Side-chain changes in a minibinder designed against an OsmC family protein

The target was an OsmC family protein from Bacillus subtilis, with the sequence: MADSKVILKAEWEGGVKGKGTIKSDFINIPIAIGKENGGIGIGARPKHILASSVQACYVATLASMMEIRGLPVESFTVDTEVRVSDDEFLIVHHPHIFLLTEASQAQVQSVQRLFKAAERGCTVGNMVKKAGIKIEVEGEVSII

The starting design was a 72-residue minibinder, with the sequence: SSRMVRMLLEMIREKFAVISKLEERLVALQNEFEETGSEEIKEMIAEVEEEIDELSEEVEELMNELNMLMGI

Predicted complex (target, then binder):
Amino acid sequence: MADSKVILKAEWEGGVKGKGTIKSDFINIPIAIGKENGGIGIGARPKHILASSVQACYVATLASMMEIRGLPVESFTVDTEVRVSDDEFLIVHHPHIFLLTEASQAQVQSVQRLFKAAERGCTVGNMVKKAGIKIEVEGEVSII
Amino acid sequence: SSRMVRMLLEMIREKFAVISKLEERLVALQNEFEETGSEEIKEMIAEVEEEIDELSEEVEELMNELNMLMGI
């Protein structure tokens, strides 16, 4: 239980047009209030940090599933976009998997199935969906 | 603890092994359907896809448990 403790320290200087940081052993994030809310806009807003946590979980889950399955993956990227409006908070993951040339047709289909399986197996993603956030996945596979 | 993590990983690995065999069968059936147009083969494809989906849901649940234990 105690082994999962995370301690974050935020520092802030000034008012609404101020700036700050969030720090820990693994995090050093500049933060600011967005210009649309009267801030300077030079720094992460909550939506950037929230989406980054969902993305990190998705990346780790996808990487783990592919490794457990022994799939012939050379590398992959995930581009994640966030769309926020009055009625919707939407996160879209765009994974792109680069498979080695020995990948079979079945293994290509395996990767394609894992795009959504990794999203449904992503704990952080499942937490934010309970709050009404929507998550979509649009994956691509290339043989190299 | 590490015993629970190893147990979850083994369960996940076993289910993925079954899924992999079903995916190989699925490819073979898809190729046969492309050549024959058989409605019987089409039904077999649907049955295999359903089995894959059920096992995938089980893996997804086990992955969620594993991630909670590991603090992801």
């Amino acid at each position: 239980m105690a082994d999962s403790k995370v301690i974050l320290k935020a520092e802030w200087e000034g008012g609404v047009k101020g700036k700050g940081t969030i720090k820990s052993d693994f995090i050093n994030i500049p933060i600011a209030i967005g210009k649309e809310n009267g801030g300077i806009g030079i720094g992460a807003r909550p939506k950037h940090i929230l989406a980054s946590s969902v993305q990190a979980c998705y990346v780790a889950t996808l990487a783990s599933m592919m490794e457990i399955r022994g799939l012939p993956v050379e590398s992959f990227t995930v581009d994640t976009e966030v769309r926020v409006s009055d009625d919707e908070f939407l996160i879209v993951h765009h994974p792109h998997i680069f498979l080695l040339t020995e990948a079979s047709q079945a293994q290509v289909q395996s990767v394609q199935r894992l795009f959504k399986a990794a999203e449904r197996g992503c704990t952080v993603g499942n937490m934010v969906k309970k709050a009404g956030i929507k998550i979509e996945v649009e994956g691509e596979v290339s043989i190299i | 603890s590490s015993r629970m993590v190893r147990m979850l990983l083994e369960m996940i690995r076993e289910k993925f092994a079954v899924i992999s065999k079903l995916e190989e069968r699925l490819v073979a059936l898809q190729n046969e359907f492309e050549e024959t147009g058989s409605e019987e083969i089409k039904e077999m494809i649907a049955e295999v896809e359903e089995e894959i989906d059920e096992l995938s849901e089980e893996v997804e649940e086990l992955m969620n448990e594993l991630n909670m234990l590991m603090g992801i």

The site was largely helical. One stretch of the target presented T61, S64, M65, I68 and R69, and another ran from Q105 to T123, including L114, A117 and the arginines R113 and R120. From the binder's first helix, I12 and F16 met the nonpolar patch around target I68, S20 and E23 engaged target R69, and V27 and Q30 reached the region from Q105 to Q109. From its second helix, I52 lay against target R113, E60 paired with target R120, and M63, N64 and N67 met the surface around target M65 and G121.

All structures and outcomes described here were computed predictions, not measurements. Each mutant was made from the best design so far, called the template, and compared with it. Changes always refer to binder residues.

The first mutant, A28G with E57R, came out about level with the starting design in the prediction. Neither position, one on each helix, made steady contact with the target before or after. That may explain why a flexible glycine and a reversed charge were tolerated. Neither change was kept.

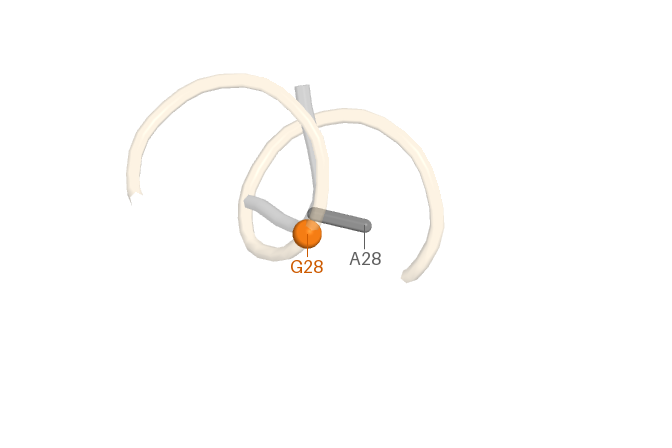
The A28G change, with no target residue near enough to draw; close-ups show old side chains in gray, new ones in orange and target residues in blue. The close-ups each come from a single predicted structure, whose polar contacts are dashed; the description keeps to bonds found in a majority of the models.

L26I with S56L came out ahead in the prediction and became the template. Position 26 only grazed target Q109 and R113 with either side chain. On the second helix, however, serine had made no steady contact, whereas L56 rested against target R113. Arginine has a hydrocarbon stem that a leucine can cover while leaving the charged tip free, so this contact was the likelier source of the gain.

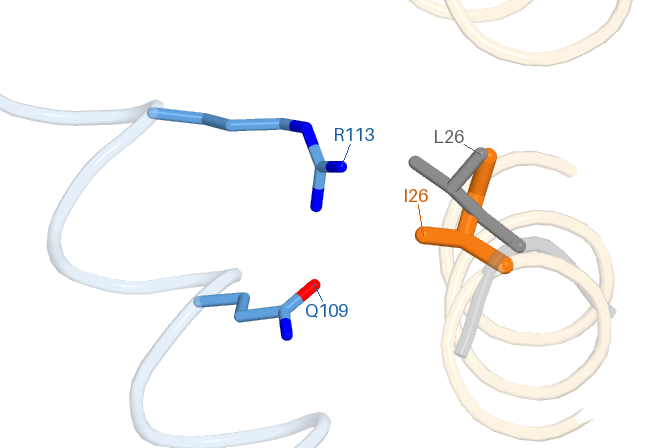
The L26I change beside target Q109 and R113.

The prediction also put E57R, M63Q and N64A ahead, and all three were carried forward. R57 stayed clear of the target. Q63 preserved the methionine's packing on target T61 and M65, and its amide added a hydrogen bond to target S64. A64 gave up the asparagine's contacts with target R120, G121 and N126, retaining only a backbone hydrogen bond to T123. Those polar contacts may have done little more than repay the cost of displacing water, although the effects of the changes at 63 and 64 could not be separated.

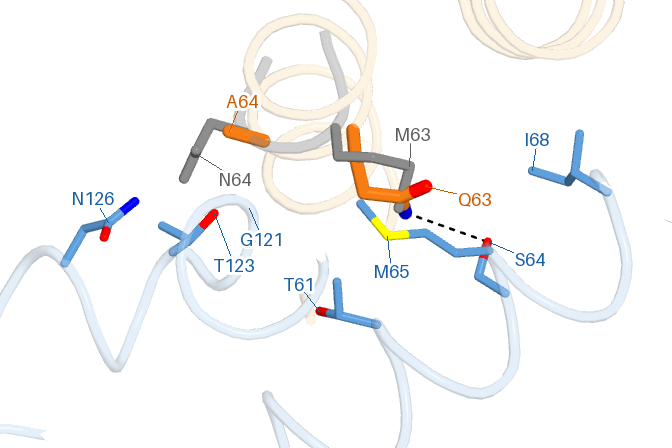
The N64A and M63Q changes among target T61, S64, M65, G121 and T123.

Combining I26L with M44Q made no appreciable difference to the prediction, and the template stood. The restored leucine brushed target Q109 and R113 just as isoleucine had, and position 44 had no steady partner in either form. This supported the inference that S56L, more than L26I, had supplied the earlier gain.

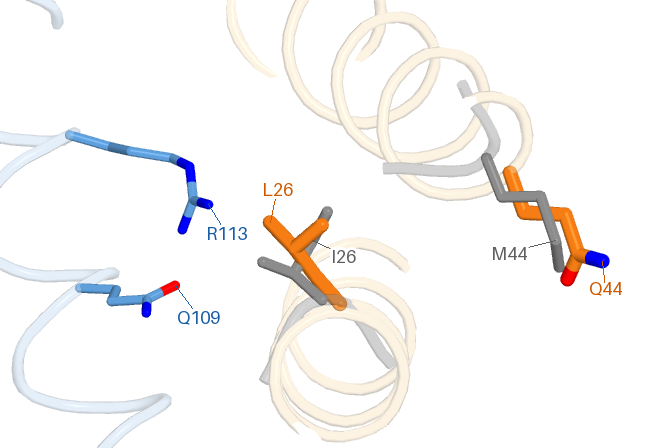
The I26L and M44Q changes, with target Q109 and R113.

A mutant carrying F16M, S20D and Q30N fell far behind in the prediction. It could not be placed on the target with confidence, so its contacts were unknown. In the template, F16 had packed against target M65, I68, R69 and L114, while S20 and Q30 had hydrogen-bonded to target R69 and Q109. Losing the broad aromatic ring was a plausible cause, but the first helix had been altered at three interface positions at once.

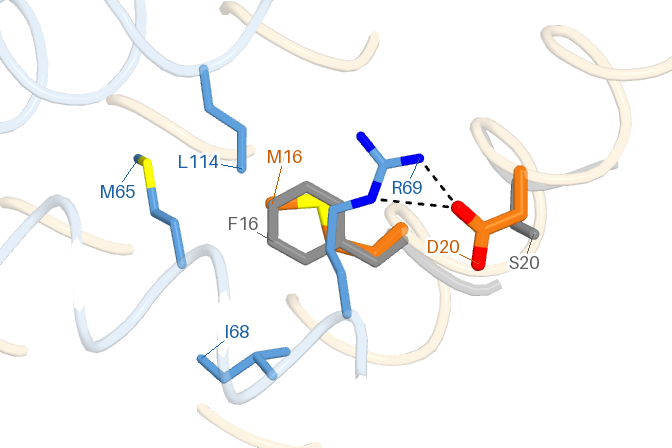
The F16M and S20D changes, with target M65, I68, R69 and L114.

L66V with M70L also came out far behind in the prediction. Valine lost the leucine's faint contact with target S64, and position 70 had no steady contact either way. So small a difference did not explain the result. Valine favors helices less than leucine does, and the end of the second helix may have been disturbed.

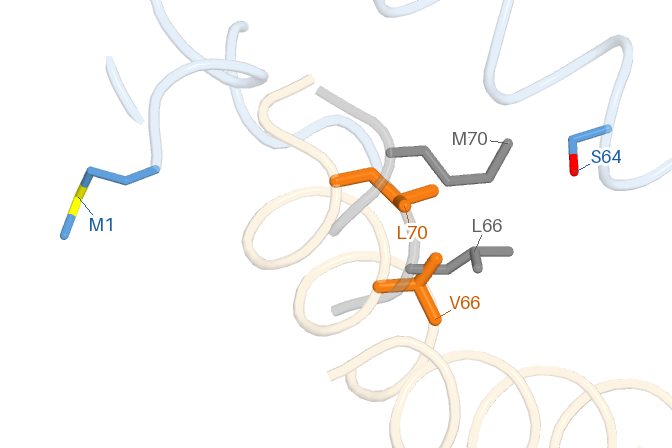
The L66V and M70L changes near target M1 and S64.

With L9I and L69W, the mutant moved ahead in the prediction and replaced the template. On the first helix, I9 packed against target I68 as leucine had, continuing a well-matched nonpolar pairing. Near the end of the second helix, W69 made no steady contact, where leucine had skimmed target M1 and A2. The contacts offered no clear reason for the improvement.

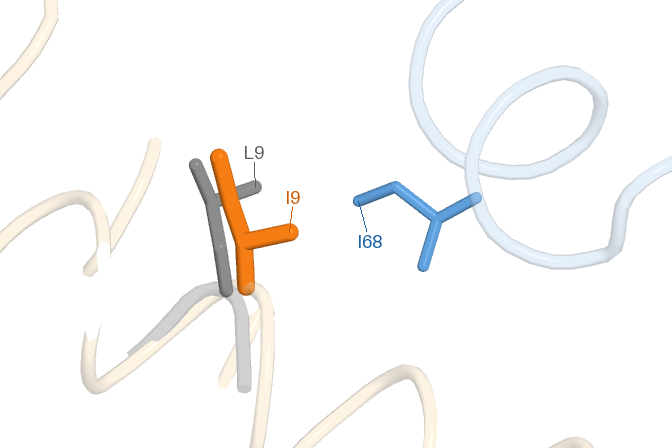
The L9I change next to target I68.

F16A, L56Y and Q63M together left the mutant far behind in the prediction. Alanine only brushed target I68 and R69, vacating the patch that the ring had covered, and M63 kept target M65 but lost T61 and the hydrogen bond to S64. Binder I9 also parted from target I68, and a salt bridge that binder E49 made to target R113 in the template disappeared. There were gains: Y56 hydrogen-bonded to target R69 and lay against R113, L114 and A117, while binder I19 met target R69. These apparently could not offset the losses.

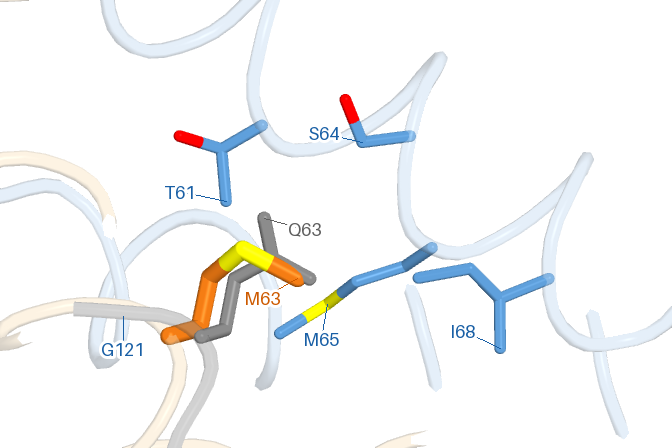
The Q63M change with target T61, S64, M65, I68 and G121.

The prediction placed E23P with E24R far behind as well, and gave no reliable bound arrangement. E23 had bridged target R69 and R113 and hydrogen-bonded to S110, whereas E24 had only skirted target A106. Proline removed a well-placed negative charge and, lacking a backbone amide hydrogen, probably disrupted the first helix. R24 added positive charge near an already basic surface.

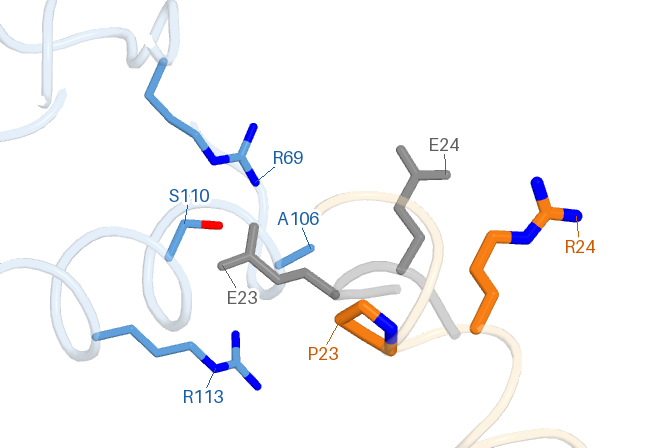
The E23P and E24R changes, with target R69, A106, S110 and R113.

S20W with E60L trailed the template by a wide margin in the prediction. Tryptophan exchanged the serine's hydrogen bond to target R69 for packing on R69 and Q107. L60 still touched target R120, but could not form the salt bridge and no longer met A117. Binder W69 reached target M1, while F16 lost target M65. Greasier side chains thus seemed poor substitutes for the polar partners of these arginines.

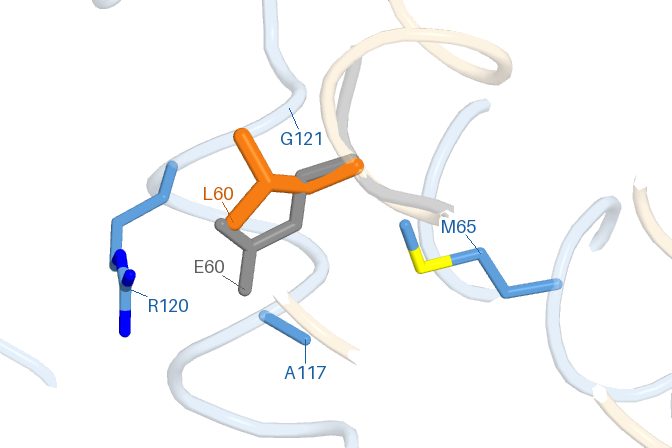
The E60L change with target M65, A117, R120 and G121.

F16Y with E60H likewise came out far behind in the prediction. Tyrosine retained target I68, R69 and L114 but lost M65, and binder I12 came away from target I68, perhaps because the added hydroxyl fitted poorly in a nonpolar patch. H60 lay against target R120 without the salt bridge or the A117 contact. Either change could have accounted for the decline.

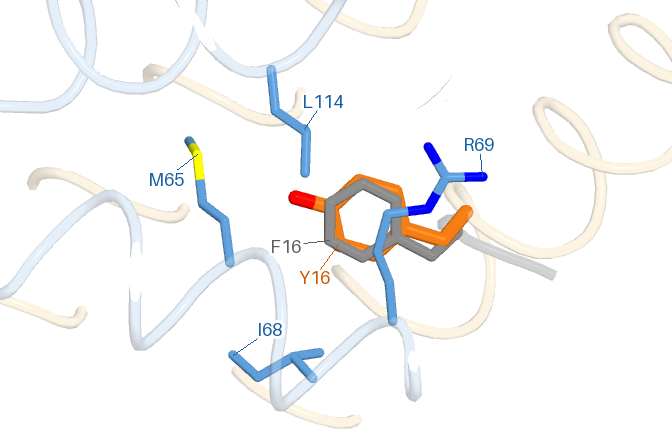
The F16Y change among target M65, I68, R69 and L114.

The combination of I9V, F16I and I52M ended up far behind in the prediction. The shorter V9 no longer reached target I68, and I16 kept only target R69. M52 still packed on target R113, but binder E49 lost its salt bridge to that arginine and L56 shifted from it to target A117. Binder S20 also lost its hydrogen bond. Smaller branched side chains on the first helix may have let the whole binder settle differently.

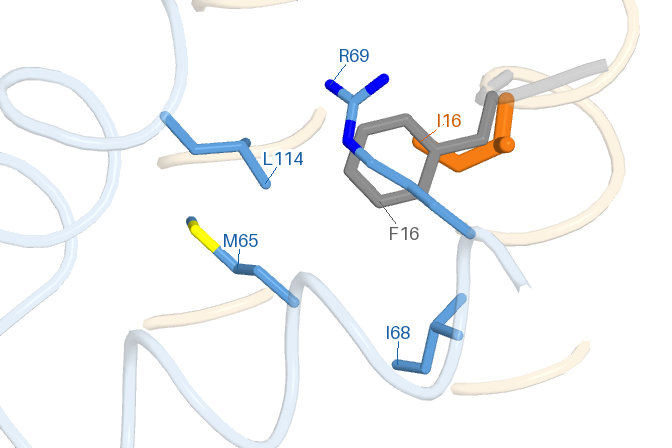
The F16I change with target M65, I68, R69 and L114.

E49D, E60D and A64V put the mutant behind in the prediction, by a more moderate margin. Both aspartates kept their salt bridges, D49 to target R113 and D60 to target R120, and V64 pressed more closely on target G121 than alanine had. Binder R57 and W69 even gained contacts with target R120 and M1, respectively. The contacts did not explain the setback, though all three new residues are poorer helix formers than those they replaced.

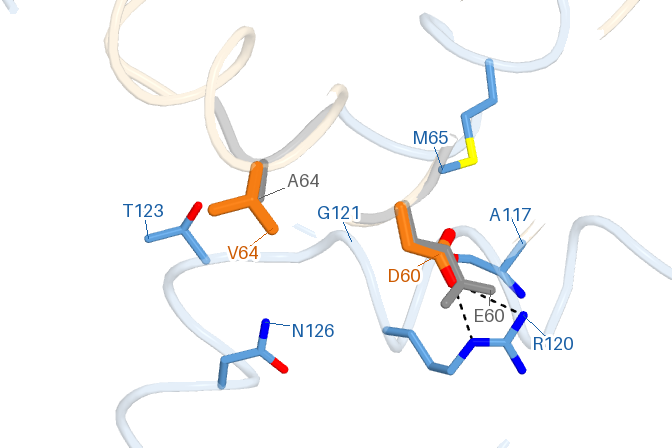
The E60D and A64V changes near target A117, R120, G121 and T123.

For V27T with E49K, the prediction was a large step behind the template. Threonine, similar to valine in shape but polar, lost the packing on target Q105 and A106. Lysine made no steady contact and put a like charge where glutamate had paired with target R113. Binder E23 packed on that arginine, but Q30 lost its hydrogen bond to target Q109 and F16 lost target M65, suggesting a loosening along the first helix.

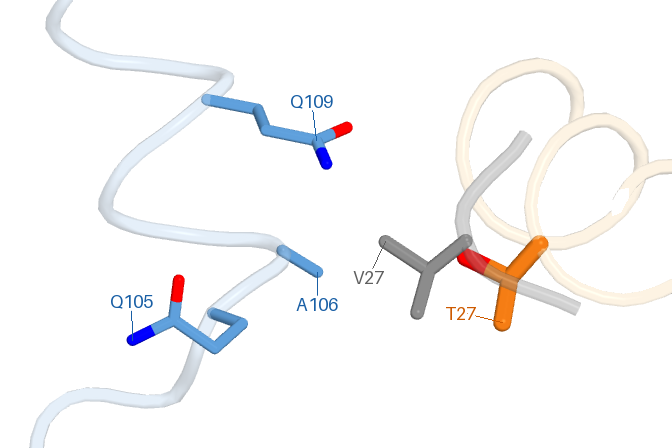
The V27T change beside target Q105, A106 and Q109.

F16V, V27W and L66R came out far behind in the prediction, with no dependable model of the complex. The changes shrank the side chain covering target M65, I68 and L114, enlarged the one against target Q105 and A106, and put a charge where leucine had lightly met target S64 and I68. A gap, a clash or a misplaced charge could each have contributed.

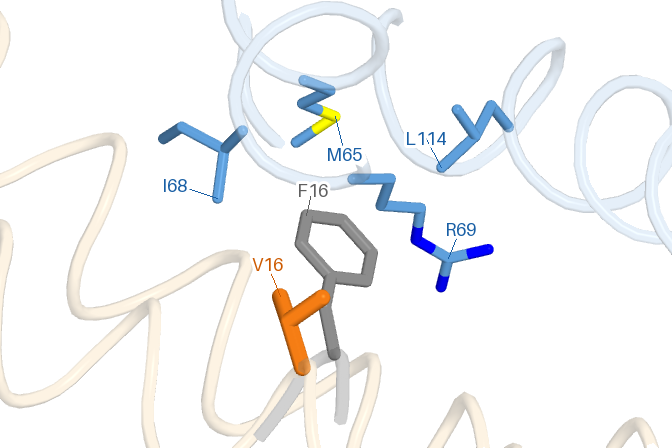
The F16V change with target M65, I68, R69 and L114.

Q30N with E60D, which shortened each side chain by one methylene, dropped far behind in the prediction. N30 remained near target Q109 but no longer hydrogen-bonded to it. D60 preserved its contacts with target A117 and R120, including the salt bridge, and binder E23 gained packing on target R113. Since the earlier mutant containing E60D had suffered less, the lost reach at position 30 probably mattered.

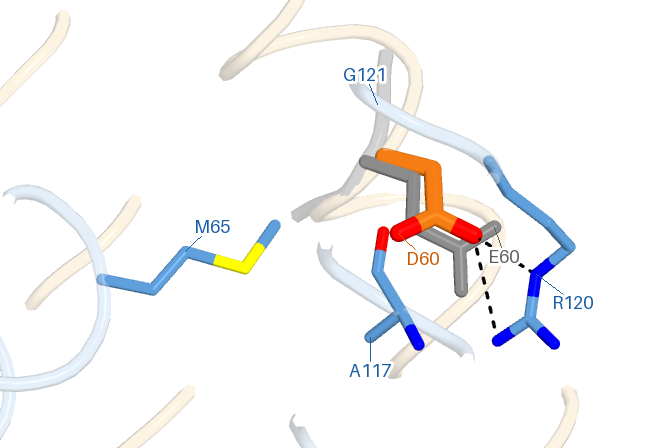
The E60D change with target M65, A117, R120 and G121.

R13G, E60N and M68N together came out behind in the prediction. Position 13 only grazed target I68 in either form, although glycine may have weakened the first helix. Neutral N60 touched target R120 but lost the salt bridge and the A117 contact, and N68 gave up the methionine's packing on target M1. None of the changes was kept.

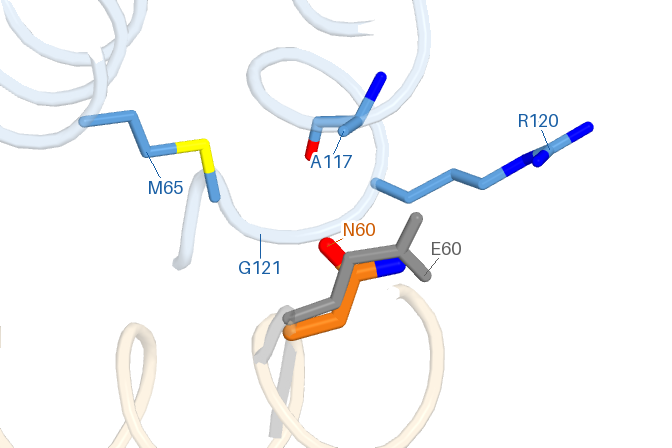
The E60N change near target M65, A117, R120 and G121.

The best design overall was therefore the template established by L9I and L69W, which also carried L26I, S56L, E57R, M63Q and N64A. It came out far ahead of the starting design in the prediction, with a confidently modelled interface.

Its sequence was: SSRMVRMLIEMIREKFAVISKLEERIVALQNEFEETGSEEIKEMIAEVEEEIDELLREVEELQAELNMWMGI

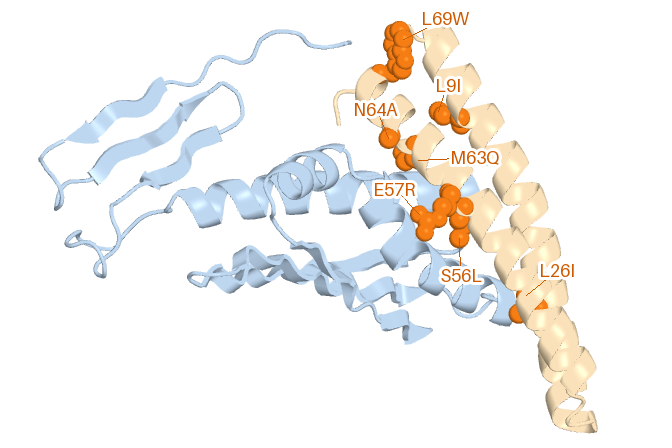
The final complex, with the target in pale blue, the binder in pale orange and side chains that differ from the start as orange spheres.

Because every mutant combined changes, the preferences at individual positions remained inferences. On the first helix, the predictions favored phenylalanine at binder position 16, supported by isoleucines at 9 and 12, over the target patch of M65, I68 and L114. Every mutant that replaced F16 fell far behind. Farther along, they favored a small hydrogen-bonding S20 by target R69, a compact nonpolar V27 against target Q105 and A106, and Q30, long enough to reach target Q109.

Around the target's arginines, the predictions favored binder glutamates: E23 for R69 and R113, E49 for R113, and E60 for R120, with binder I52 and L56 packed against R113. Toward the end of the second helix, the favored design had the amides of Q63 and N67 bonded to target S64 and T61, a small alanine at 64, and nonpolar M68 and I72 against target M1 and A60. The predictions argued against shortening, neutralizing or reversing the acidic side chains, adding bulk at binder positions 20 or 27, placing proline at 23, and disturbing the L66 and M70 pair, even though it made little direct contact with the target.